# Fitting an antibody to the loops of a Fusarium deaminase

How can an antibody grip a surface made mostly of loops? Exposed backbone needs hydrogen-bond partners, nonpolar side chains need cover, and charges resist burial. This site on 2-iminobutanoate/2-iminopropanoate deaminase from Fusarium presents all of these. The structures and binding outcomes here come from computer prediction, not measurement.

Target sequence: MTNTDITTVISDELAPALGPYSHAVKAGGFAFLSGNIPVDAAGQVVPGGATEQTEQVCQNMMSVLKAVGTEVGHVVKVNIFLADMGDFGAVNEVYAKYFVHKPARSCVAVKELPKKVLVEVECIAAL

Starting antibody Fv: VH: EVQLVESGGGLVQPGGSLRLSCAASGFTFSKYIMSWVRQAPGKGPEWVANIDKDSKHIHYVDSVKGRFTISRDNAKNSLYLQMNSLRAEDTAVYYCARFAVRLMALDYWGQGTLVTVSS VL: DIQMTQSPSSLSASVGDRVTVTCRASEFIDYALNWYQQKPGKAPKVLIYAADNLESGVPSRFSGSGSGTDFTLTISSLQPEDFATYYCQQAYNFPKTFGQGTKLEIK

In silico complex, binder last:
């Protein structure tokens, strides 16, 4: 027996995945999104603090979910990685506008994020 | 064939102004991020500014912020660089370049226009 | 800003030689490194993007390698048209800085 249905996904609206990863992978009836950081299409971290960065992350995630062929309401699990837990309130305020259906969630602080951003978010969505 | 043709360079005194233009053809200009890159004599290139497809995301190198303004006219397939308060260190060949998001690189460059800032 | 340091600054070689140019970033840039070729009086031309991908129309004698902070451009058998200045550029963070260049001259 083999798993025959693994599909990699790239959104053409976002900065490319330059390393050994994809924007998302579809398998087993789910889409697994790579961590999104607050960059524009040119790969530049957007100006501002946790609020502005979280807004950009959520917009990037919406672009990936669109490329996958699903929608935010189908997200079942979210992982939030913060540079500092002190930013939780600002991040959560933006997050709540997008994830109104209350998917499962973990939120932790980490030592360092790529490009020294304040927030990175990954998710799993049903197809 | 992709073509980028710069114009508007010349000799100017310190404190003066110039407006550079770049005429683009051979591709759908409105779908690309565009850049200005300069190269001082005997030096490597220096990225100056980027402008997104709809002018919503604009970035400048710190040395030109507040003095230079990048703009575009998608109906005319044209990119512009307004350069004010010019300094001797702005002396360079200025290139119009297309930024290819898929590559994260400047995949087509014009032939450049020389800007000389001298008393 | 991320500083890009190329080595060597200049190099003399003969047609048919294998040539290696290195580029070091002052901080982690993942795979976000491009290589450009510039001939006198001409604009730079991208050869390699994302560390090891050849741009369309670039001869297969050119190759790139590396990740993180240390990157290499290799020309496996130098041709007369390869005598030029080579620049690396990081595409990881703004400003997307270039190296100082490596001038490749005929011996």
């Amino acid at each position: 027996m083999t798993n025959t249905d693994i599909t990699t996904v790239i959104s053409d609206e976002l900065a490319p995945a330059l390393g050994p990863y994809s924007h998302a992978v579809k398998a087993g009836g789910f889409a697994f999104l790579s961590g999104n950081i607050p960059v524009d299409a040119a790969g530049q971290v957007v100006p501002g603090g946790a609020t502005e960065q979280t807004e950009q992350v959520c917009q990037n995630m919406m672009s990936v979910l669109k490329a996958v062929g699903t929608e935010v309401g189908h997200v079942v699990k979210v992982n939030i990685f913060l540079a500092d837990m002190g930013d939780f309130g600002a991040v959560n305020e933006v997050y709540a506008k997008y994830f109104v259906h209350k998917p499962a969630r973990s939120c932790v602080a980490v030592k360092e994020l790529p490009k020294k951003v304040l927030v990175e978010v990954e998710c799993i969505a049903a197809l | 064939e992709v073509q980028l043709v710069e114009s508007g360079g010349g000799l100017v005194q310190p404190g003066g102004s110039l407006r550079l233009s770049c005429a683009a053809s051979g591709f759908t200009f409105s779908k690309y991020i565009m850049s200005w890159v300069r190269q001082a004599p005997g030096k490597g290139p220096e990225w100056v500014a980027n402008i997104d497809k709809d002018s919503k995301h604009i970035h400048y190198v710190d040395s030109v912020k507040g003095r230079f303004t990048i703009s575009r006219d998608n109906a005319k397939n044209s990119l512009y660089l307004q350069m004010n308060s010019l300094r001797a260190e702005d002396t360079a060949v200025y290139y119009c370049a297309r930024f290819a998001v898929r590559l994260m690189a400047l995949d087509y460059w014009g032939q450049g226009t020389l800007v000389t800032v001298s008393s | 800003d991320i500083q890009m340091t190329q080595s060597p600054s200049s190099l003399s070689a003969s047609v048919g030689d294998r040539v290696t140019v290195t580029c070091r970033a002052s901080e982690f840039i993942d795979y976000a490194l491009n290589w450009y070729q510039q001939k006198p009086g001409k604009a730079p031309k991208v050869l390699i993007y994302a560390a090891d991908n050849l741009e369309s129309g670039v001869p297969s004698r050119f190759s790139g390698s590396g990740s993180g902070t240390d990157f290499t451009l290799t020309i496996s058998s130098l041709q007369p048209e390869d005598f030029a200045t080579y620049y690396c550029q990081q595409a990881y963070n703004f400003p997307k800085t270039f190296g100082q260049g490596t001038k490749l001259e005929i011996k």

Antibody residues are marked VH or VL and numbered sequentially along each chain. Each round mutates the template, the best design so far, and is compared with it.

## Round 1: VH I33M, VH H59K, VL A50L

Problem: What do longer side chains do in CDR-H1, H2 and L2?

Solution: The variant ranks far worse and has no reliable pose. In the template, VH I33 rests on target A42, while VH H59 hydrogen-bonds to target D40 and lies against Q44. Lysine might seem a natural partner for aspartate, but three simultaneous mutations hide its effect.

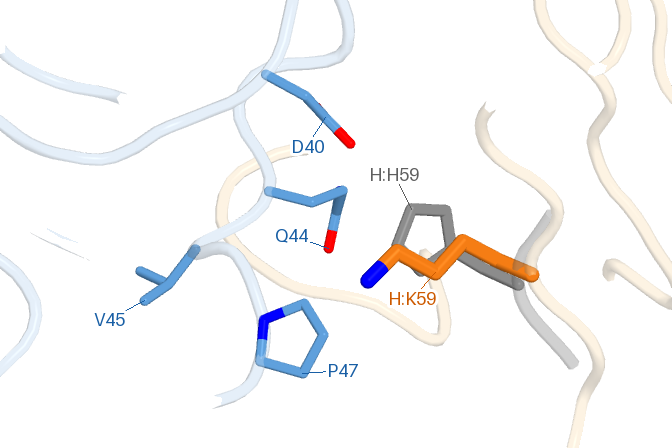
VH H59K near target D40 and Q44, with the old side chain gray, the new one orange and target residues blue. Dashes in these pictures mark polar contacts in a single prediction; the description keeps to bonds found in a majority of the models.

## Round 2: VL Y92T

Problem: Can threonine replace this CDR-L3 tyrosine?

Solution: Predicted affinity falls, and the pose becomes uncertain. VL Y92 lies against target K115 and hydrogen-bonds to it. Threonine keeps a hydroxyl but probably lacks the ring's reach and surface.

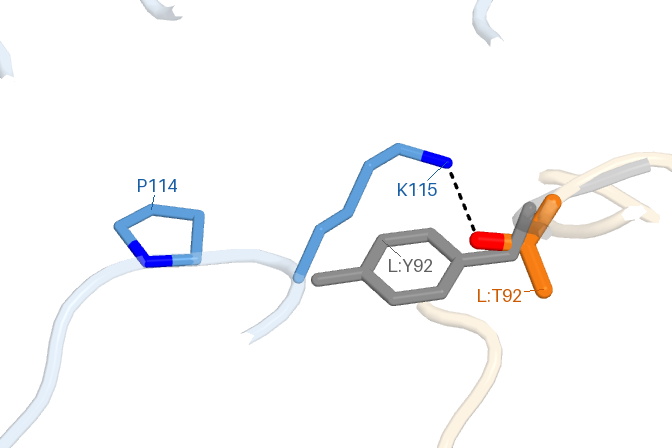
VL Y92T beside target P114 and K115.

## Round 3: VH M104Y, VL Y92D, VL F94S

Problem: How do three more polar residues fare in the CDR3 loops?

Solution: They rank far worse, with no dependable placement. The template's VH M104 covers target P16 and A42, VL Y92 meets K115, and VL F94 meets Q44. Losing nonpolar cover may matter, though no single mutation can be blamed.

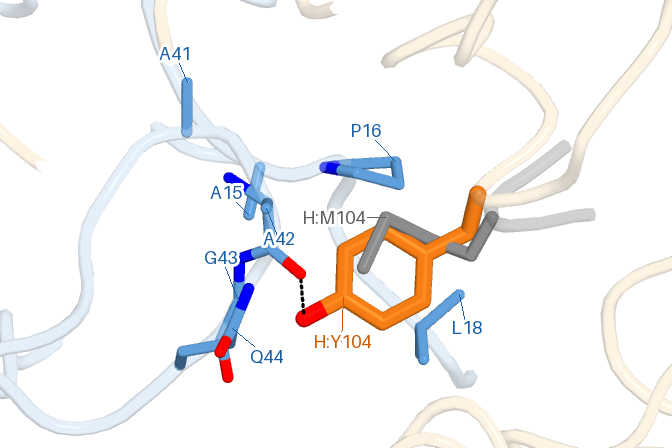
VH M104Y near target P16, L18 and A42.

## Round 4: VH H59E, VH V101Y, VL F94L

Problem: What follows from adding an acid and exchanging two hydrophobic residues?

Solution: Predicted affinity falls sharply, leaving the pose unresolved. Glutamate at VH 59 could repel target D40, and tyrosine may be too bulky where VH V101 touches target A41.

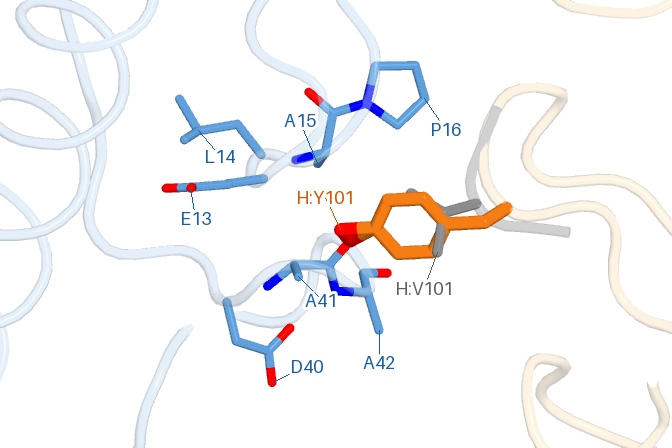
VH V101Y near target L14, P16 and A41.

## Round 5: VH H57F

Problem: What happens when a CDR-H2 histidine becomes phenylalanine?

Solution: The design ranks better and becomes the template. VH H57 packs against target D40, whereas F57 also reaches V46. A larger, nonpolar ring plausibly suits that valine.

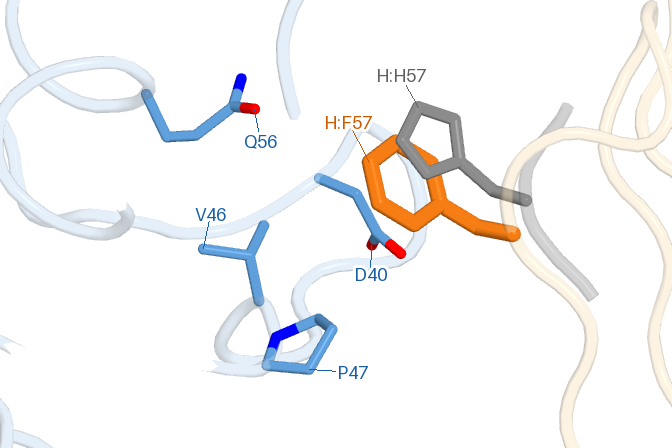
VH H57F beside target D40, V46, P47 and Q56.

## Round 6: VH R102I, VL Y31S, VL Y92E, VL K96M

Problem: What comes of replacing two tyrosines and two basic residues?

Solution: This set ranks far worse and finds no convincing pose. It removes the VL Y31 ring from target L18, G19 and P20, and the VL Y92 ring from K115. Methionine also cannot make VL K96's hydrogen bond to the target A42 backbone.

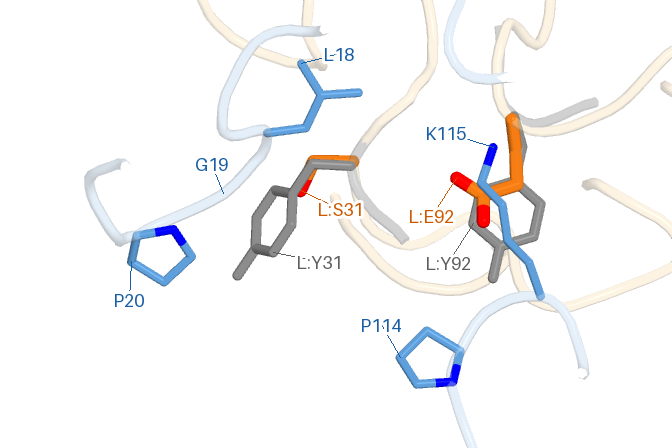
VL Y92E and VL Y31S, laid onto the earlier design's pose, near target L18, P20 and K115.

## Round 7: VH F57W, VH V101I, VL N93L, VL F94L

Problem: How does the site receive a tryptophan and three aliphatic replacements?

Solution: Predicted affinity falls. VH W57 adds a hydrogen bond to target D40 and contact with P47, and VL L93 packs on K115. However, VH H59 loses its bond to D40, VL L94 lacks the earlier backbone bond to Q44, and VH I101 only grazes A41. The new contacts apparently fail to offset the losses.

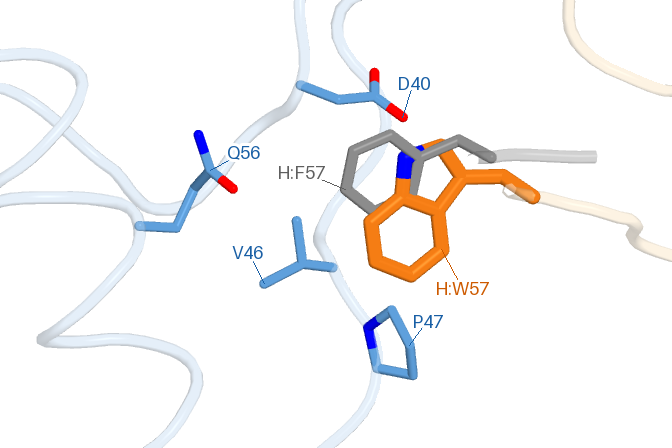
VH F57W beside target D40, V46 and P47.

## Round 8: VL A32V

Problem: What do two extra carbons do in CDR-L1?

Solution: The variant ranks far worse, with no trustworthy pose. VL A32 only brushes target L18. A branched side chain may crowd that leucine or the neighboring antibody loops.

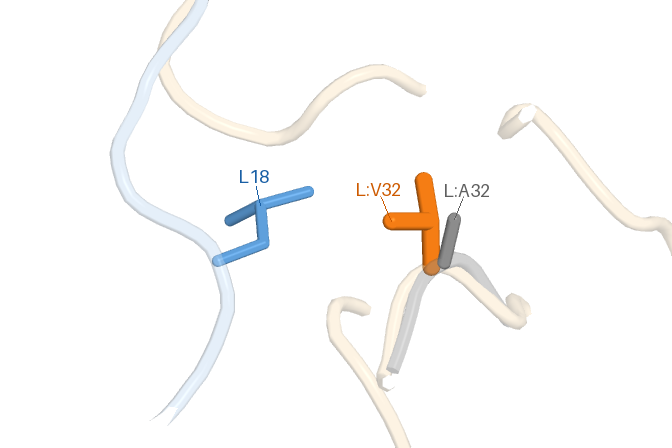
VL A32V beside target L18.

## Round 9: VH M104F, VL D30Y, VL E55Q, VL F94S

Problem: What if two rings are added, one is removed and two acids disappear?

Solution: Predicted affinity rises, and all four mutations enter the template. VH F104 keeps methionine's contacts with target P16 and A42 and adds A15 and L18. Where VL D30 skims target L18, Y30 covers L18, G19 and P20. VL S94 still hydrogen-bonds to target Q44, and VL 55 makes no stable target contact in either form. VL Y92 shifts its packing from K115 to L18. Aromatic cover of this nonpolar loop is a likely benefit, but no mutation is isolated.

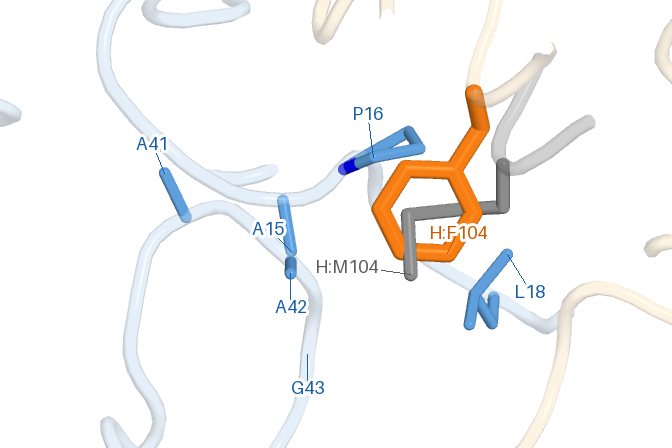
VH M104F near target A15, P16, L18 and A42.

## Round 10: VH F57K, VH V101M, VH R102Y, VL Y30F

Problem: How does moving a positive charge from CDR-H3 to CDR-H2 fare alongside two nonpolar swaps?

Solution: Predicted affinity drops steeply, and no clear pose emerges. VH F57 spans target D40, V46, P47 and Q56 in the template, a patch that lysine may cover poorly. Replacing VH R102 also removes a positive charge near target D12.

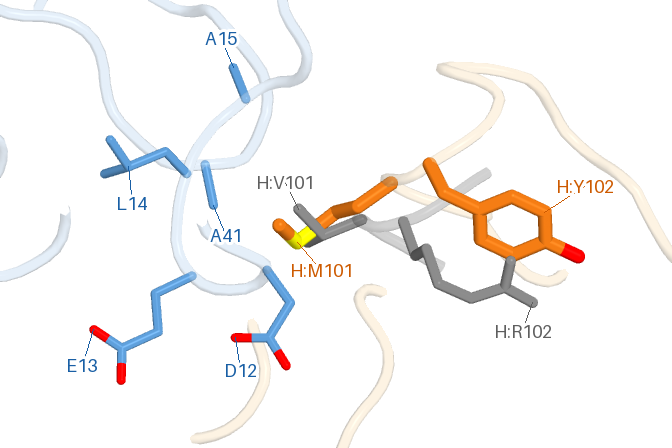
VH V101M and VH R102Y near target D12, L14 and A41.

## Round 11: VH N50S, VH F57L, VL S94A

Problem: What is the effect of trimming three side chains?

Solution: The design ranks far worse and cannot be placed reliably. Leucine lacks VH F57's flat face, and alanine lacks the hydroxyl that VL S94 can offer target Q44. VH N50 has only marginal contact with target A42, so its role is unclear.

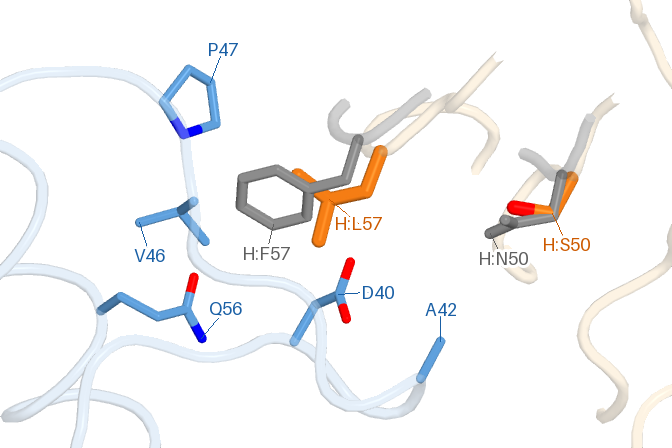
VH F57L and VH N50S near target D40, A42 and V46.

## Round 12: VL Y31N, VL A32G, VL A91V

Problem: What if two CDR-L1 residues shrink while one in CDR-L3 grows?

Solution: The combination ranks better and is the new template. VL Y31's packing on target G19 and VL A32's on L18 give way to glancing contacts, and VL V91 just reaches L18. Target Q44 trades its hydrogen bond with VL S94 for one with VH H59. These contacts do not clearly explain the gain.

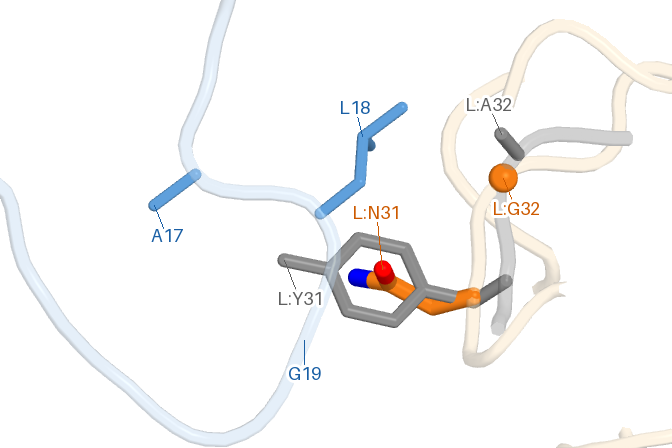
VL Y31N and VL A32G beside target A17, L18 and G19.

## Round 13: VH V101L, VL Y92P, VL K96D

Problem: How do a leucine, a proline and a charge reversal work together?

Solution: Predicted affinity falls a long way. VH L101 retains target L14 and A41, and VL P92 retains L18 and the backbone bond to K115. VL D96, however, loses the bond to the target A42 backbone, and VH R102 leaves D12. The reversal is a reasonable suspect, since aspartate cannot donate to a backbone carbonyl as lysine can.

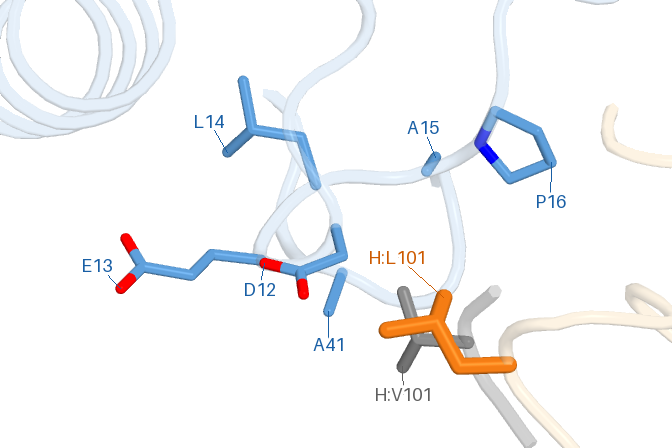
VH V101L near target L14 and A41.

## Round 14: VH F57G, VL Y30F, VL N31S

Problem: What happens with smaller residues in CDR-H2 and CDR-L1?

Solution: This variant ranks worse. VL F30 preserves packing on target L18, G19 and P20, and VL 31 stays peripheral. VH G57 gives up target V46, P47 and Q56 and scarcely meets D40, the likeliest cost.

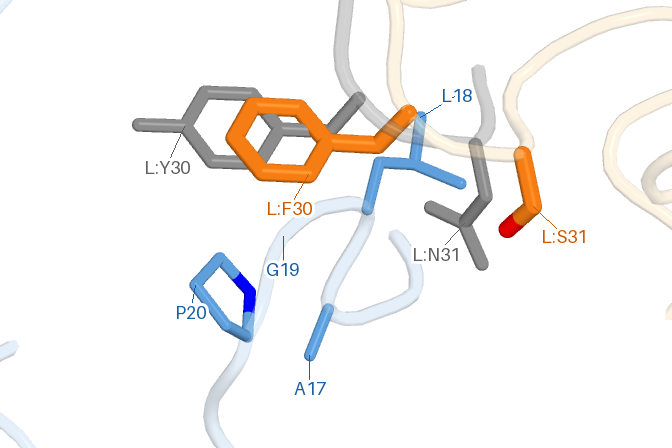
VL Y30F and VL N31S beside target L18, G19 and P20.

## Round 15: VH I33G, VH F57W, VH V101I

Problem: What results from deleting one VH side chain and enlarging two?

Solution: Predicted affinity falls heavily. VH G33 abandons target A41 and A42, VH W57 no longer reaches Q56, and VH I101 keeps A41 but loses L14. Thinner nonpolar packing probably contributes.

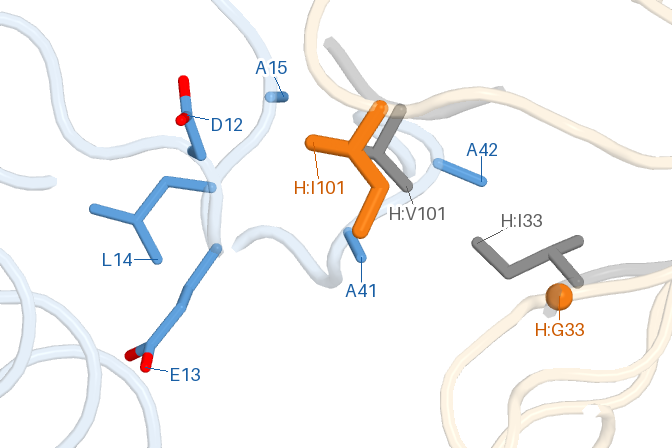
VH V101I and VH I33G near target L14, A41 and A42.

## Round 16: VH H59N, VH V101Y, VL G32V

Problem: How does an amide in CDR-H2 combine with added bulk in CDR-H3 and CDR-L1?

Solution: It ranks far worse, without a credible pose. Asparagine may not reproduce VH H59's bonds to target D40 and Q44. VH Y101 and VL V32 each recur from earlier losses, consistent with crowding.

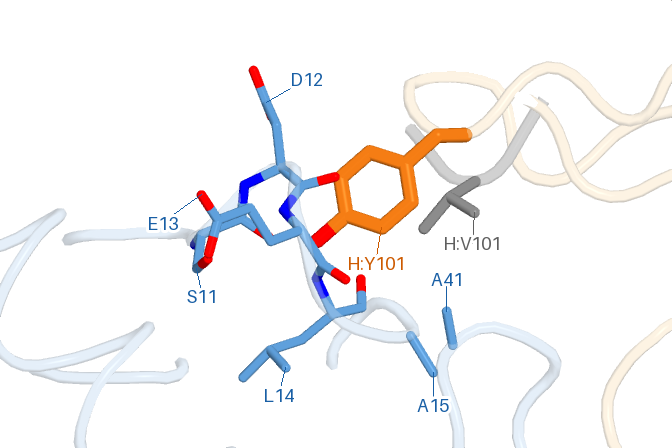
VH V101Y, laid onto the earlier design's pose, near target L14 and A41.

## The resulting design

The round 12 design is the best overall. It ranks far better than the start, with moderate confidence in its predicted interface. It carries VH H57F and M104F, plus VL D30Y, Y31N, A32G, E55Q, A91V and F94S.

Final sequence: VH: EVQLVESGGGLVQPGGSLRLSCAASGFTFSKYIMSWVRQAPGKGPEWVANIDKDSKFIHYVDSVKGRFTISRDNAKNSLYLQMNSLRAEDTAVYYCARFAVRLFALDYWGQGTLVTVSS VL: DIQMTQSPSSLSASVGDRVTVTCRASEFIYNGLNWYQQKPGKAPKVLIYAADNLQSGVPSRFSGSGSGTDFTLTISSLQPEDFATYYCQQVYNSPKTFGQGTKLEIK

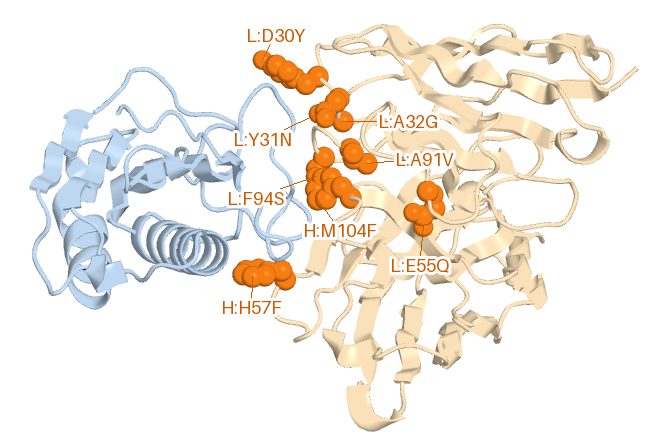
The final complex, with the target pale blue, the binder pale orange and side chains that differ from the start as orange spheres.

## What this target wants

The predictions favor aromatic cover in three places: VH F57 on target D40, V46, P47 and Q56; VH F104 on target A15, P16, L18 and A42; and VL Y30 on target L18 through P20. Only the first gain is shown by a single mutation. Compact, branched VH I33 and V101 complete the packing around target L14, A41 and A42.

The modelled polar anchors are VH H59 to target D40 and Q44, VL K96 to the target A42 backbone, and VL N93 and the Y92 backbone to target K115.

The predictions argue against valine at VL 32 and threonine in place of VL Y92. Less certainly, because these mutations come in groups, they also disfavor enlarging VH 101, stripping the side chain from VH 33 or the ring from VH 57, and replacing VH H59 or VL K96.